# Nanobody variants against a GTPase-associated adaptor domain-containing protein

The target was a GTPase-associated adaptor domain-containing protein from Betaproteobacteria, and the sequence used may represent a single domain.

Target sequence: MEAVAREVPPSPPTEADVTEPSTDNLVFRFWQLSGSQMRDIALELGLITKADLKVPPHQRYHSALKLAREKGLLVELAKEIEKREKCA

Starting binder, a 119-residue nanobody (VHH): DVQLVESGGGLVQAGGSLRLSCAASGFPLSDFFTTWGRQAPGKGREWVSGIDAFDGTTYYADSVKGRFTISRDNAKNTLYLQMNNLKPEDTALYYCARKDDSDGHFIYWGQGTQVTVSS

The site on the target comprised helical residues D24, V27, F28, W31, Q32, G35, M38, P57, H58, Q59, Y61, H62 and K66, with loop residues S22, L33, S34 and P56.

All structures and outcomes here were computed, and none was measured experimentally. Numbering runs sequentially along each chain rather than following an antibody scheme. Each variant was built from the parent sequence, meaning the best binder up to that point.

## 1. D55→Q

Under D55→Q, in CDR2, interaction with the target was predicted to be disfavoured. The change replaced a negative charge with a longer, neutral amide. Neither the starting binder nor the variant could be placed reliably on the target, so contacts offered no explanation.

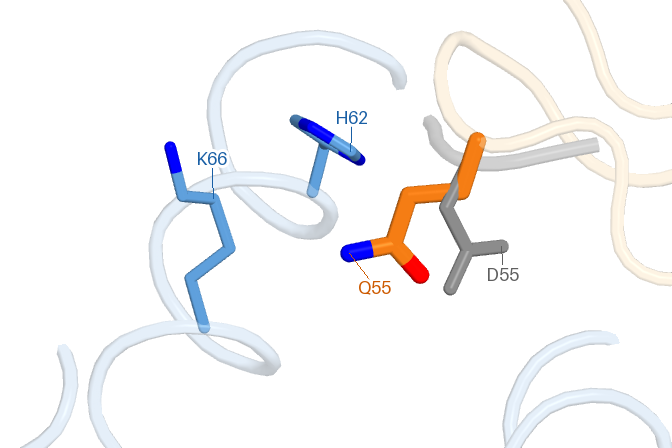
D55→Q near target H62 and K66, with the old binder laid onto the new pose; old side chains are gray, new ones orange and target residues blue. In every panel, a dashed line is a polar contact in that particular model; the text follows the consensus of the predictions, so the two can differ.

## 2. D31→T, F33→Y, H105→L

Applied to the parent sequence, D31→T and F33→Y in CDR1 with H105→L in CDR3 disfavoured predicted binding. CDR1 lost a charge and gained hydroxyl groups, while CDR3 became more hydrophobic. The binding mode stayed uncertain, and the changes were dropped.

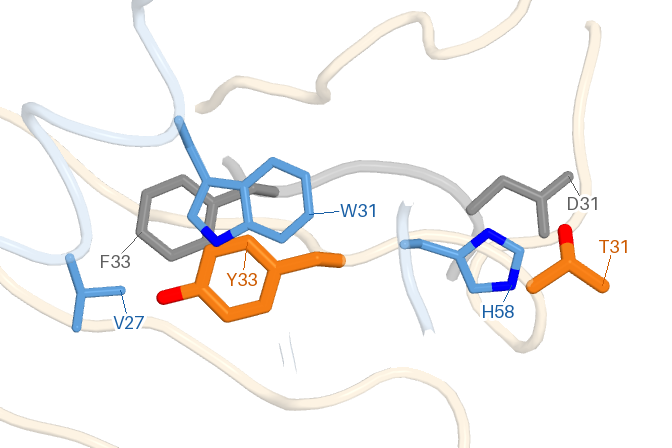
F33→Y and D31→T, with target V27, W31 and H58.

## 3. D55→N, Y108→F

For the variant with D55→N in CDR2 and Y108→F in CDR3, modelled binding deteriorated. Both changes roughly preserved shape, removing a charge and a hydroxyl respectively. No dependable complex was available to explain the loss, and the parent sequence stood.

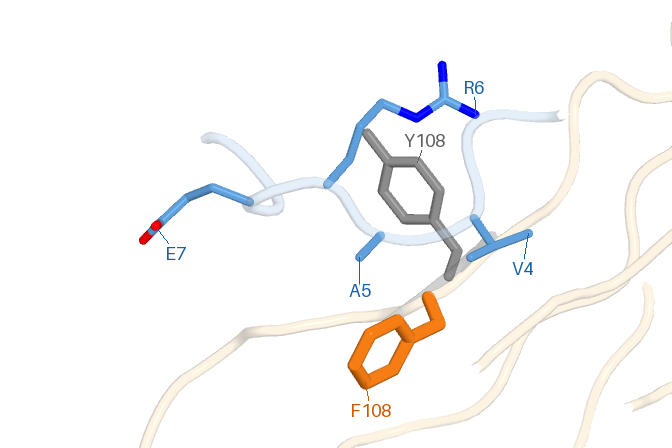
Y108→F, with target V4, A5, R6 and E7.

## 4. K99→M

Under K99→M, in CDR3, interaction was computed to be disfavoured. Methionine keeps much of lysine's reach but lacks its charged, hydrogen-bonding amine. That group may have mattered, although the uncertain placement could not show how. K99 was kept.

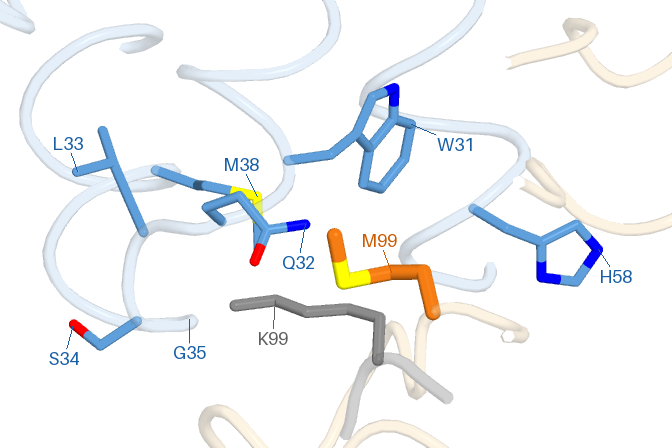
K99→M, with target W31, Q32, L33, S34, G35, M38 and H58.

## 5. A53→L, D101→M, H105→W

Applied together, A53→L in CDR2 and D101→M and H105→W in CDR3 disfavoured predicted binding. The added hydrophobic bulk did not settle the binder into a credible position, leaving no contacts to interpret. The variant was set aside.

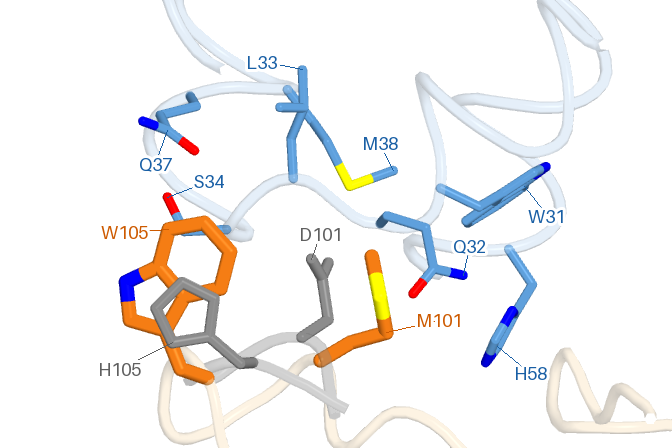
D101→M and H105→W, with target residues including W31, Q37, M38 and H58.

## 6. D103→E, Y108→A

With D103→E and Y108→A, both in CDR3, predicted binding persisted essentially unchanged. Lengthening one acid and removing an aromatic ring left the binding mode unresolved. The starting design remained the parent sequence.

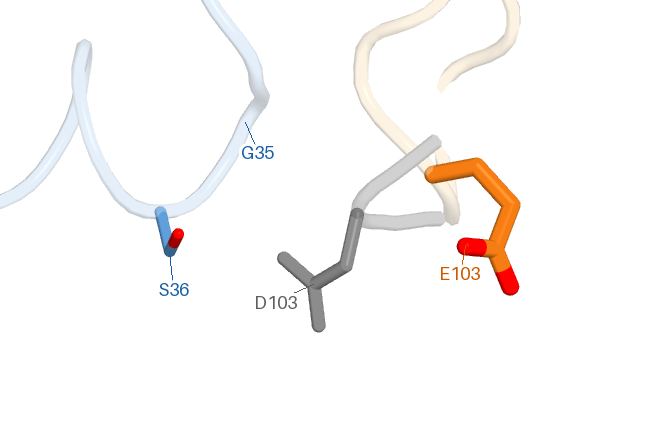
D103→E, with target G35 and S36.

## 7. F54→W, D101→F

Under F54→W in CDR2 and D101→F in CDR3, interaction was predicted to be strongly favoured. The binder now took up a well-defined position. Its F101 lay against target W31, G35, M38, P57, H58 and Y61, a largely hydrophobic and aromatic patch that suits a phenyl ring, while its W54 rested on target Q59.

The broader contacts suggested F101 as the larger contributor, but the changes were not tested separately. Both entered the parent sequence.

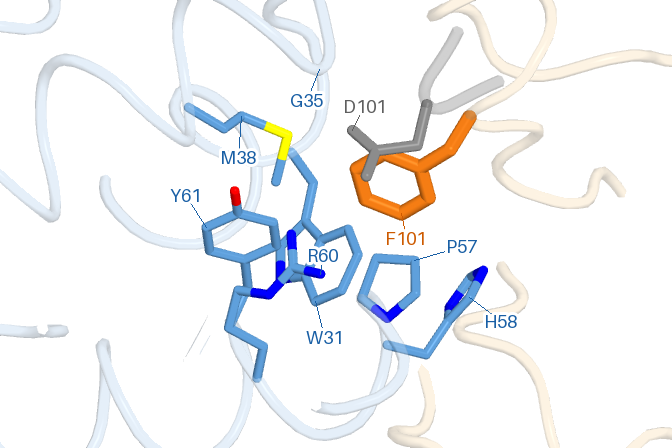
D101→F, with target W31, G35, M38, P57, H58, R60 and Y61.

## 8. F33→W, G50→R, A53→V

Applied to the new parent sequence, F33→W in CDR1 with G50→R and A53→V in CDR2 strongly disfavoured modelled binding. Binder F33 had contacted target F28 and W31 and made a backbone hydrogen bond to H58. Binder G50 had grazed target F28, and A53 had no consistent partner.

The variant lost its defined placement and was discarded. Larger side chains at 33 and 50 may have crowded the target's aromatic surface.

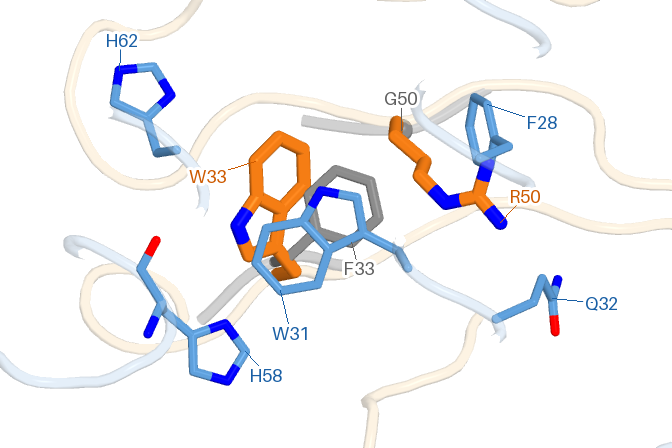
F33→W and G50→R laid onto the earlier pose, with target F28, W31, Q32, H58 and H62.

## 9. D52→F

For the CDR2 variant D52→F, predicted binding improved. The aspartate had touched and hydrogen-bonded to target H62. Phenylalanine gave up that bond but spread across target H58, Q59 and H62. Elsewhere, binder T57 gained contact with target H62, and binder K99 with target M38.

This lone change suggested that covering the histidine-bearing helix face with a ring was worth more than the hydrogen bond. F52 was carried forward.

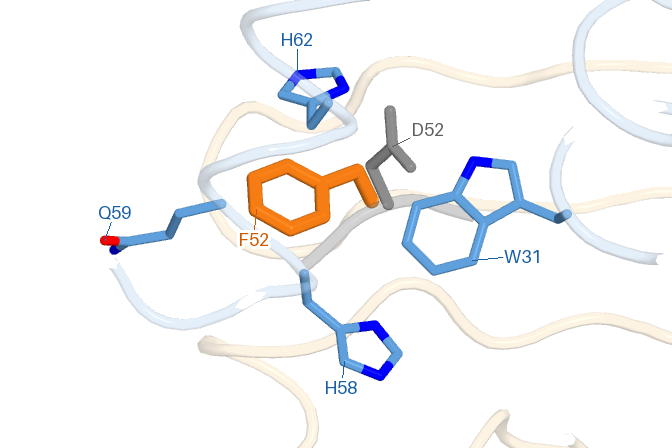
D52→F, with target W31, H58, Q59 and H62.

## 10. W54→S, T57→Y, K99→V

Under W54→S and T57→Y in CDR2 with K99→V in CDR3, interaction was predicted to be heavily disfavoured. In the parent sequence, W54 had only brushed target Q59, and T57 had leaned on H62. Binder K99 had done more, hydrogen-bonding to the backbone of target W31 and L33, lying against W31 and M38, and bonding through its own backbone to H58.

The variant could not be positioned reliably and was dropped. Valine has neither lysine's reach nor its amine, a plausible cause consistent with K99→M, though the CDR2 changes may have contributed.

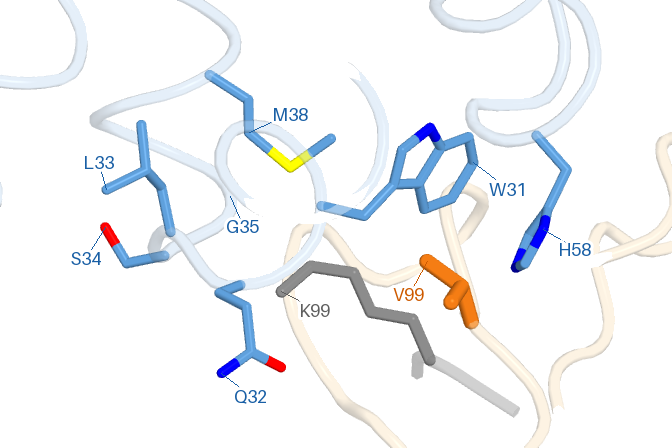
K99→V laid onto the earlier pose, with target residues including W31, L33, M38 and H58.

## 11. F32→S, Y59→N, F101→V

Applied together, F32→S, Y59→N and F101→V, one in each CDR, sharply disfavoured computed binding. Binder F32 had rested on target H58, binder Y59 on target D24 and V27, and binder F101 on the patch around M38 and Y61. Removing all three rings probably cost too much buried surface. No trustworthy complex remained, and the parent sequence was retained.

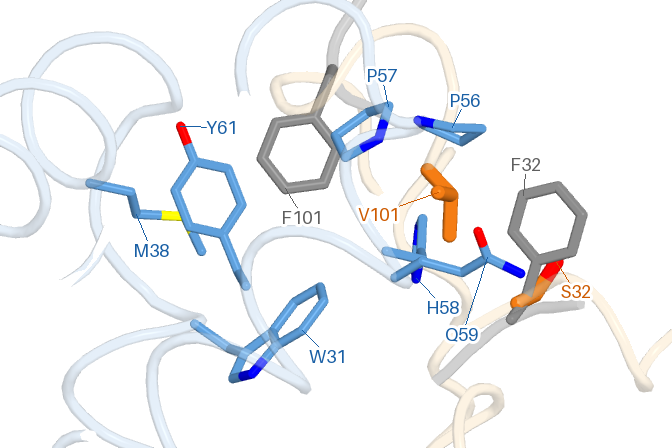
F101→V and F32→S laid onto the earlier pose, with target residues including W31, M38, P57, H58 and Y61.

## 12. F101→D, G104→L, H105→D

For the CDR3 variant F101→D, G104→L and H105→D, modelled binding improved. Back as aspartate, position 101 gave up its broad contacts and merely skimmed target P56, P57 and H58. Positions 104 and 105, previously without stable partners, both engaged: L104 settled against target M38, P57 and Y61, and D105 hydrogen-bonded to the backbone of target G35. Binder D100 gained a backbone hydrogen bond to target H58, while K99 lost its contact with M38.

Leucine appeared to take over part of the phenylalanine's role, implying that the hydrophobic patch could be covered from either position. All three changes were adopted.

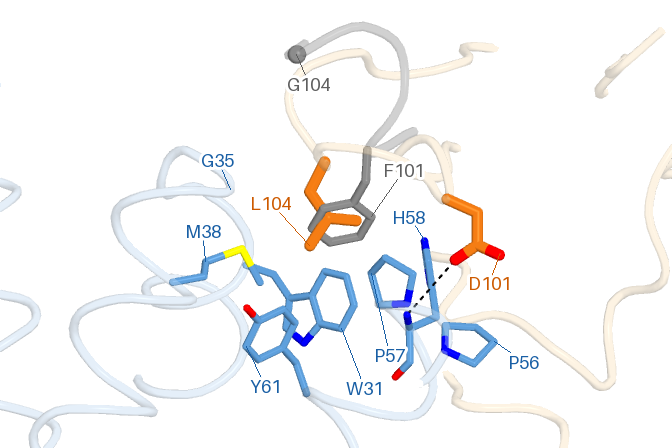
F101→D and G104→L, with the old binder laid onto the new pose and target residues including M38, P57, H58 and Y61.

## 13. F52→N, D101→S, L104→Y

Under F52→N in CDR2 with D101→S and L104→Y in CDR3, interaction was computed to be strongly disfavoured. N52 left target H58, Q59 and H62 for a faint contact with V27, and S101 only grazed P57. Y104 kept leucine's partners and added hydrogen bonds to the backbone of target G35 and H58.

The binder shifted, bringing its W54 to target H62 and its Y59 and Y60 to target N25. It lost the F33 backbone bond to H58 and the D55 contacts with H62. The new bonds apparently could not offset the losses along that helix, and nothing was kept.

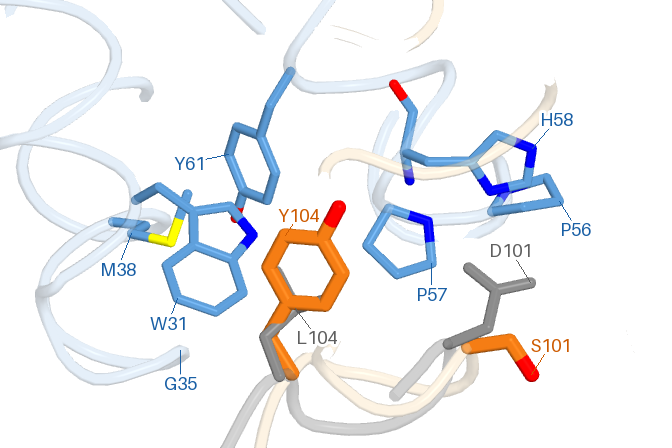
L104→Y and D101→S, with target residues including G35, M38, P57, H58 and Y61.

## 14. A53→G, S102→E, F106→Y

Applied to the parent sequence, A53→G in CDR2 with S102→E and F106→Y in CDR3 favoured predicted binding. The contacts did not explain this: positions 53 and 106 had no lasting target partner before or after, and 102 stayed in marginal contact with target P57. Loop conformation or charge may have played a part. All three changes joined the parent sequence.

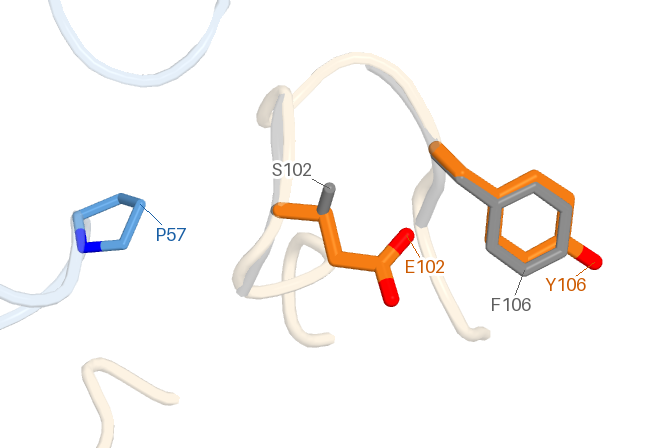
F106→Y and S102→E, with target P57.

## 15. F32→Y, T34→I, T57→S

With F32→Y and T34→I in CDR1 and T57→S in CDR2, expected binding deteriorated. Y32 still met target H58, and position 34 still had no regular partner. S57, lacking threonine's methyl group, kept only a light touch on target H62. Binder F33 gained target V27, and framework W47 exchanged target Q32 for D24. Thinner coverage of H62 was one possible cause, and the variant was dropped.

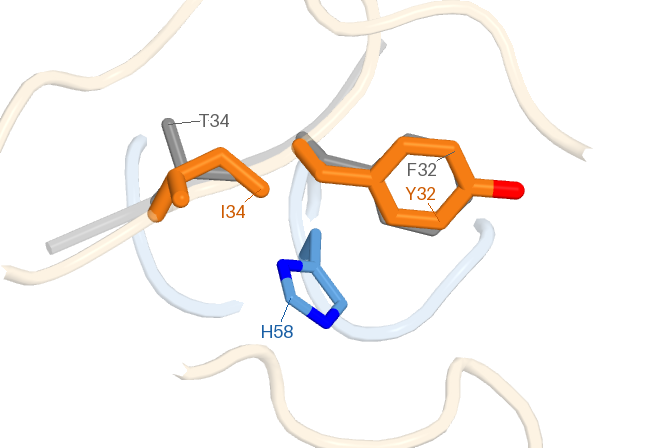
F32→Y and T34→I, with target H58.

## 16. T57→I, Y59→L, D105→Y

Under T57→I and Y59→L in CDR2 with D105→Y in CDR3, interaction was predicted to be greatly disfavoured. I57 scarcely reached target H62, while L59 retained target D24, V27 and F28. Y105 lost the hydrogen bond to the G35 backbone and found no replacement.

Binder F52 also moved from target H58 and Q59 to V27 and W31, and D101 lost a hydrogen bond to the H58 backbone, although W54 gained Q59. The broken bonds and displaced ring plausibly accounted for the decline. The parent sequence stood.

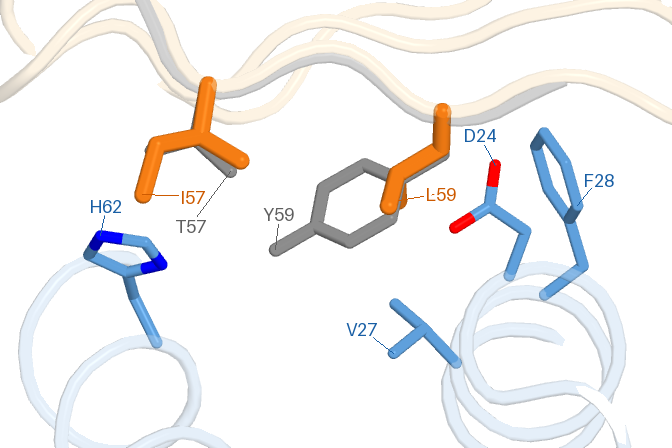
Y59→L and T57→I, with the old binder laid onto the new pose and target D24, V27, F28 and H62.

## 17. F33→I, D105→E

Applied together, F33→I in CDR1 and D105→E in CDR3 strongly disfavoured modelled binding. Both positions kept their target partners, W31 and H58 for I33 and the G35 backbone for E105, but the binder as a whole moved. Its F52 left H58 and Q59 for V27, and its D55 no longer lay against H62, while binder W54 and R98 reached H62 and H58 respectively.

A branched side chain or a longer acid may have preserved local contacts only by displacing the rest of the interface. Neither change was retained.

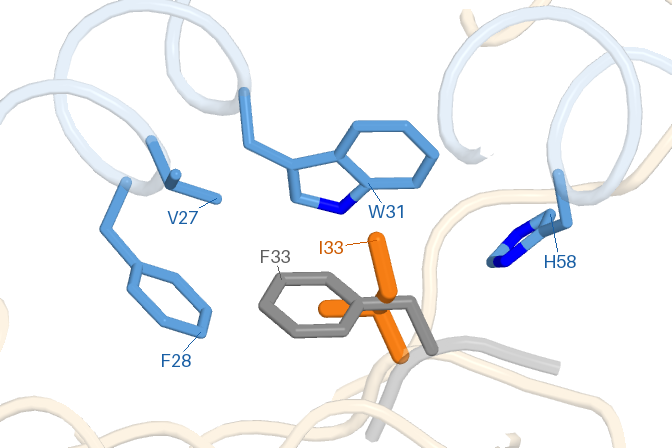
F33→I, with target V27, F28, W31 and H58.

## The final design and what the predictions favour

Variant 14 was the best overall, with a confidently modelled interface and far better predicted binding than the start. It carried D52→F, A53→G, F54→W, S102→E, G104→L, H105→D and F106→Y.

Final sequence: DVQLVESGGGLVQAGGSLRLSCAASGFPLSDFFTTWGRQAPGKGREWVSGIFGWDGTTYYADSVKGRFTISRDNAKNTLYLQMNNLKPEDTALYYCARKDDEDLDYIYWGQGTQVTVSS

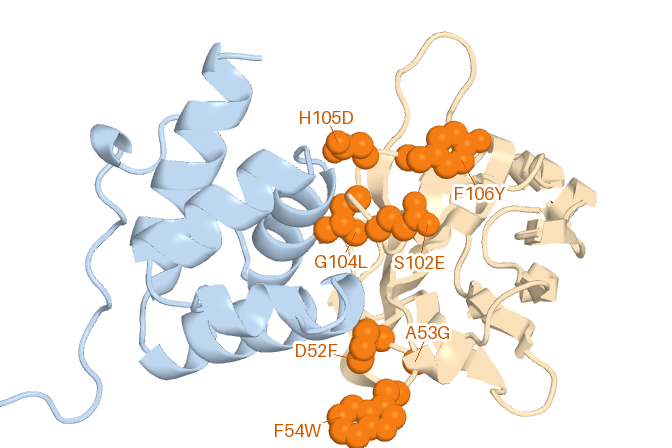
The final complex, with the target pale blue, the binder pale orange and side chains that differ from the start as orange spheres.

The predictions favoured hydrophobic cover on two target surfaces. The H58, Q59 and H62 face suited an aromatic ring at binder position 52, the only gain traced to a single change. The M38, P57 and Y61 patch suited leucine at 104 or, earlier, phenylalanine at 101. Further binder aromatics extended the interface: F32 on target H58, F33 on W31, W47 on F28 and Q32, and Y59 on D24, V27 and F28.

Favoured designs also offered polar groups to the target backbone, with lysine at 99 reaching W31 and L33, and short aspartates at 101 and 105 reaching H58 and G35. Binder D55 and T57 met target H62, and D55 formed a salt bridge with K66. In the framework, Y60 and K65 engaged target D24, and D62 hydrogen-bonded to S22.

Single changes argued against replacing D55 or K99 with neutral side chains. Less directly, combined changes argued against adding bulk at 50, removing the rings at 32, 52 or 59, or substituting F33, T57 or D105. Every variant that drew position 52 away from target H58 and Q59 was predicted to bind far less well, even when it gained contacts elsewhere.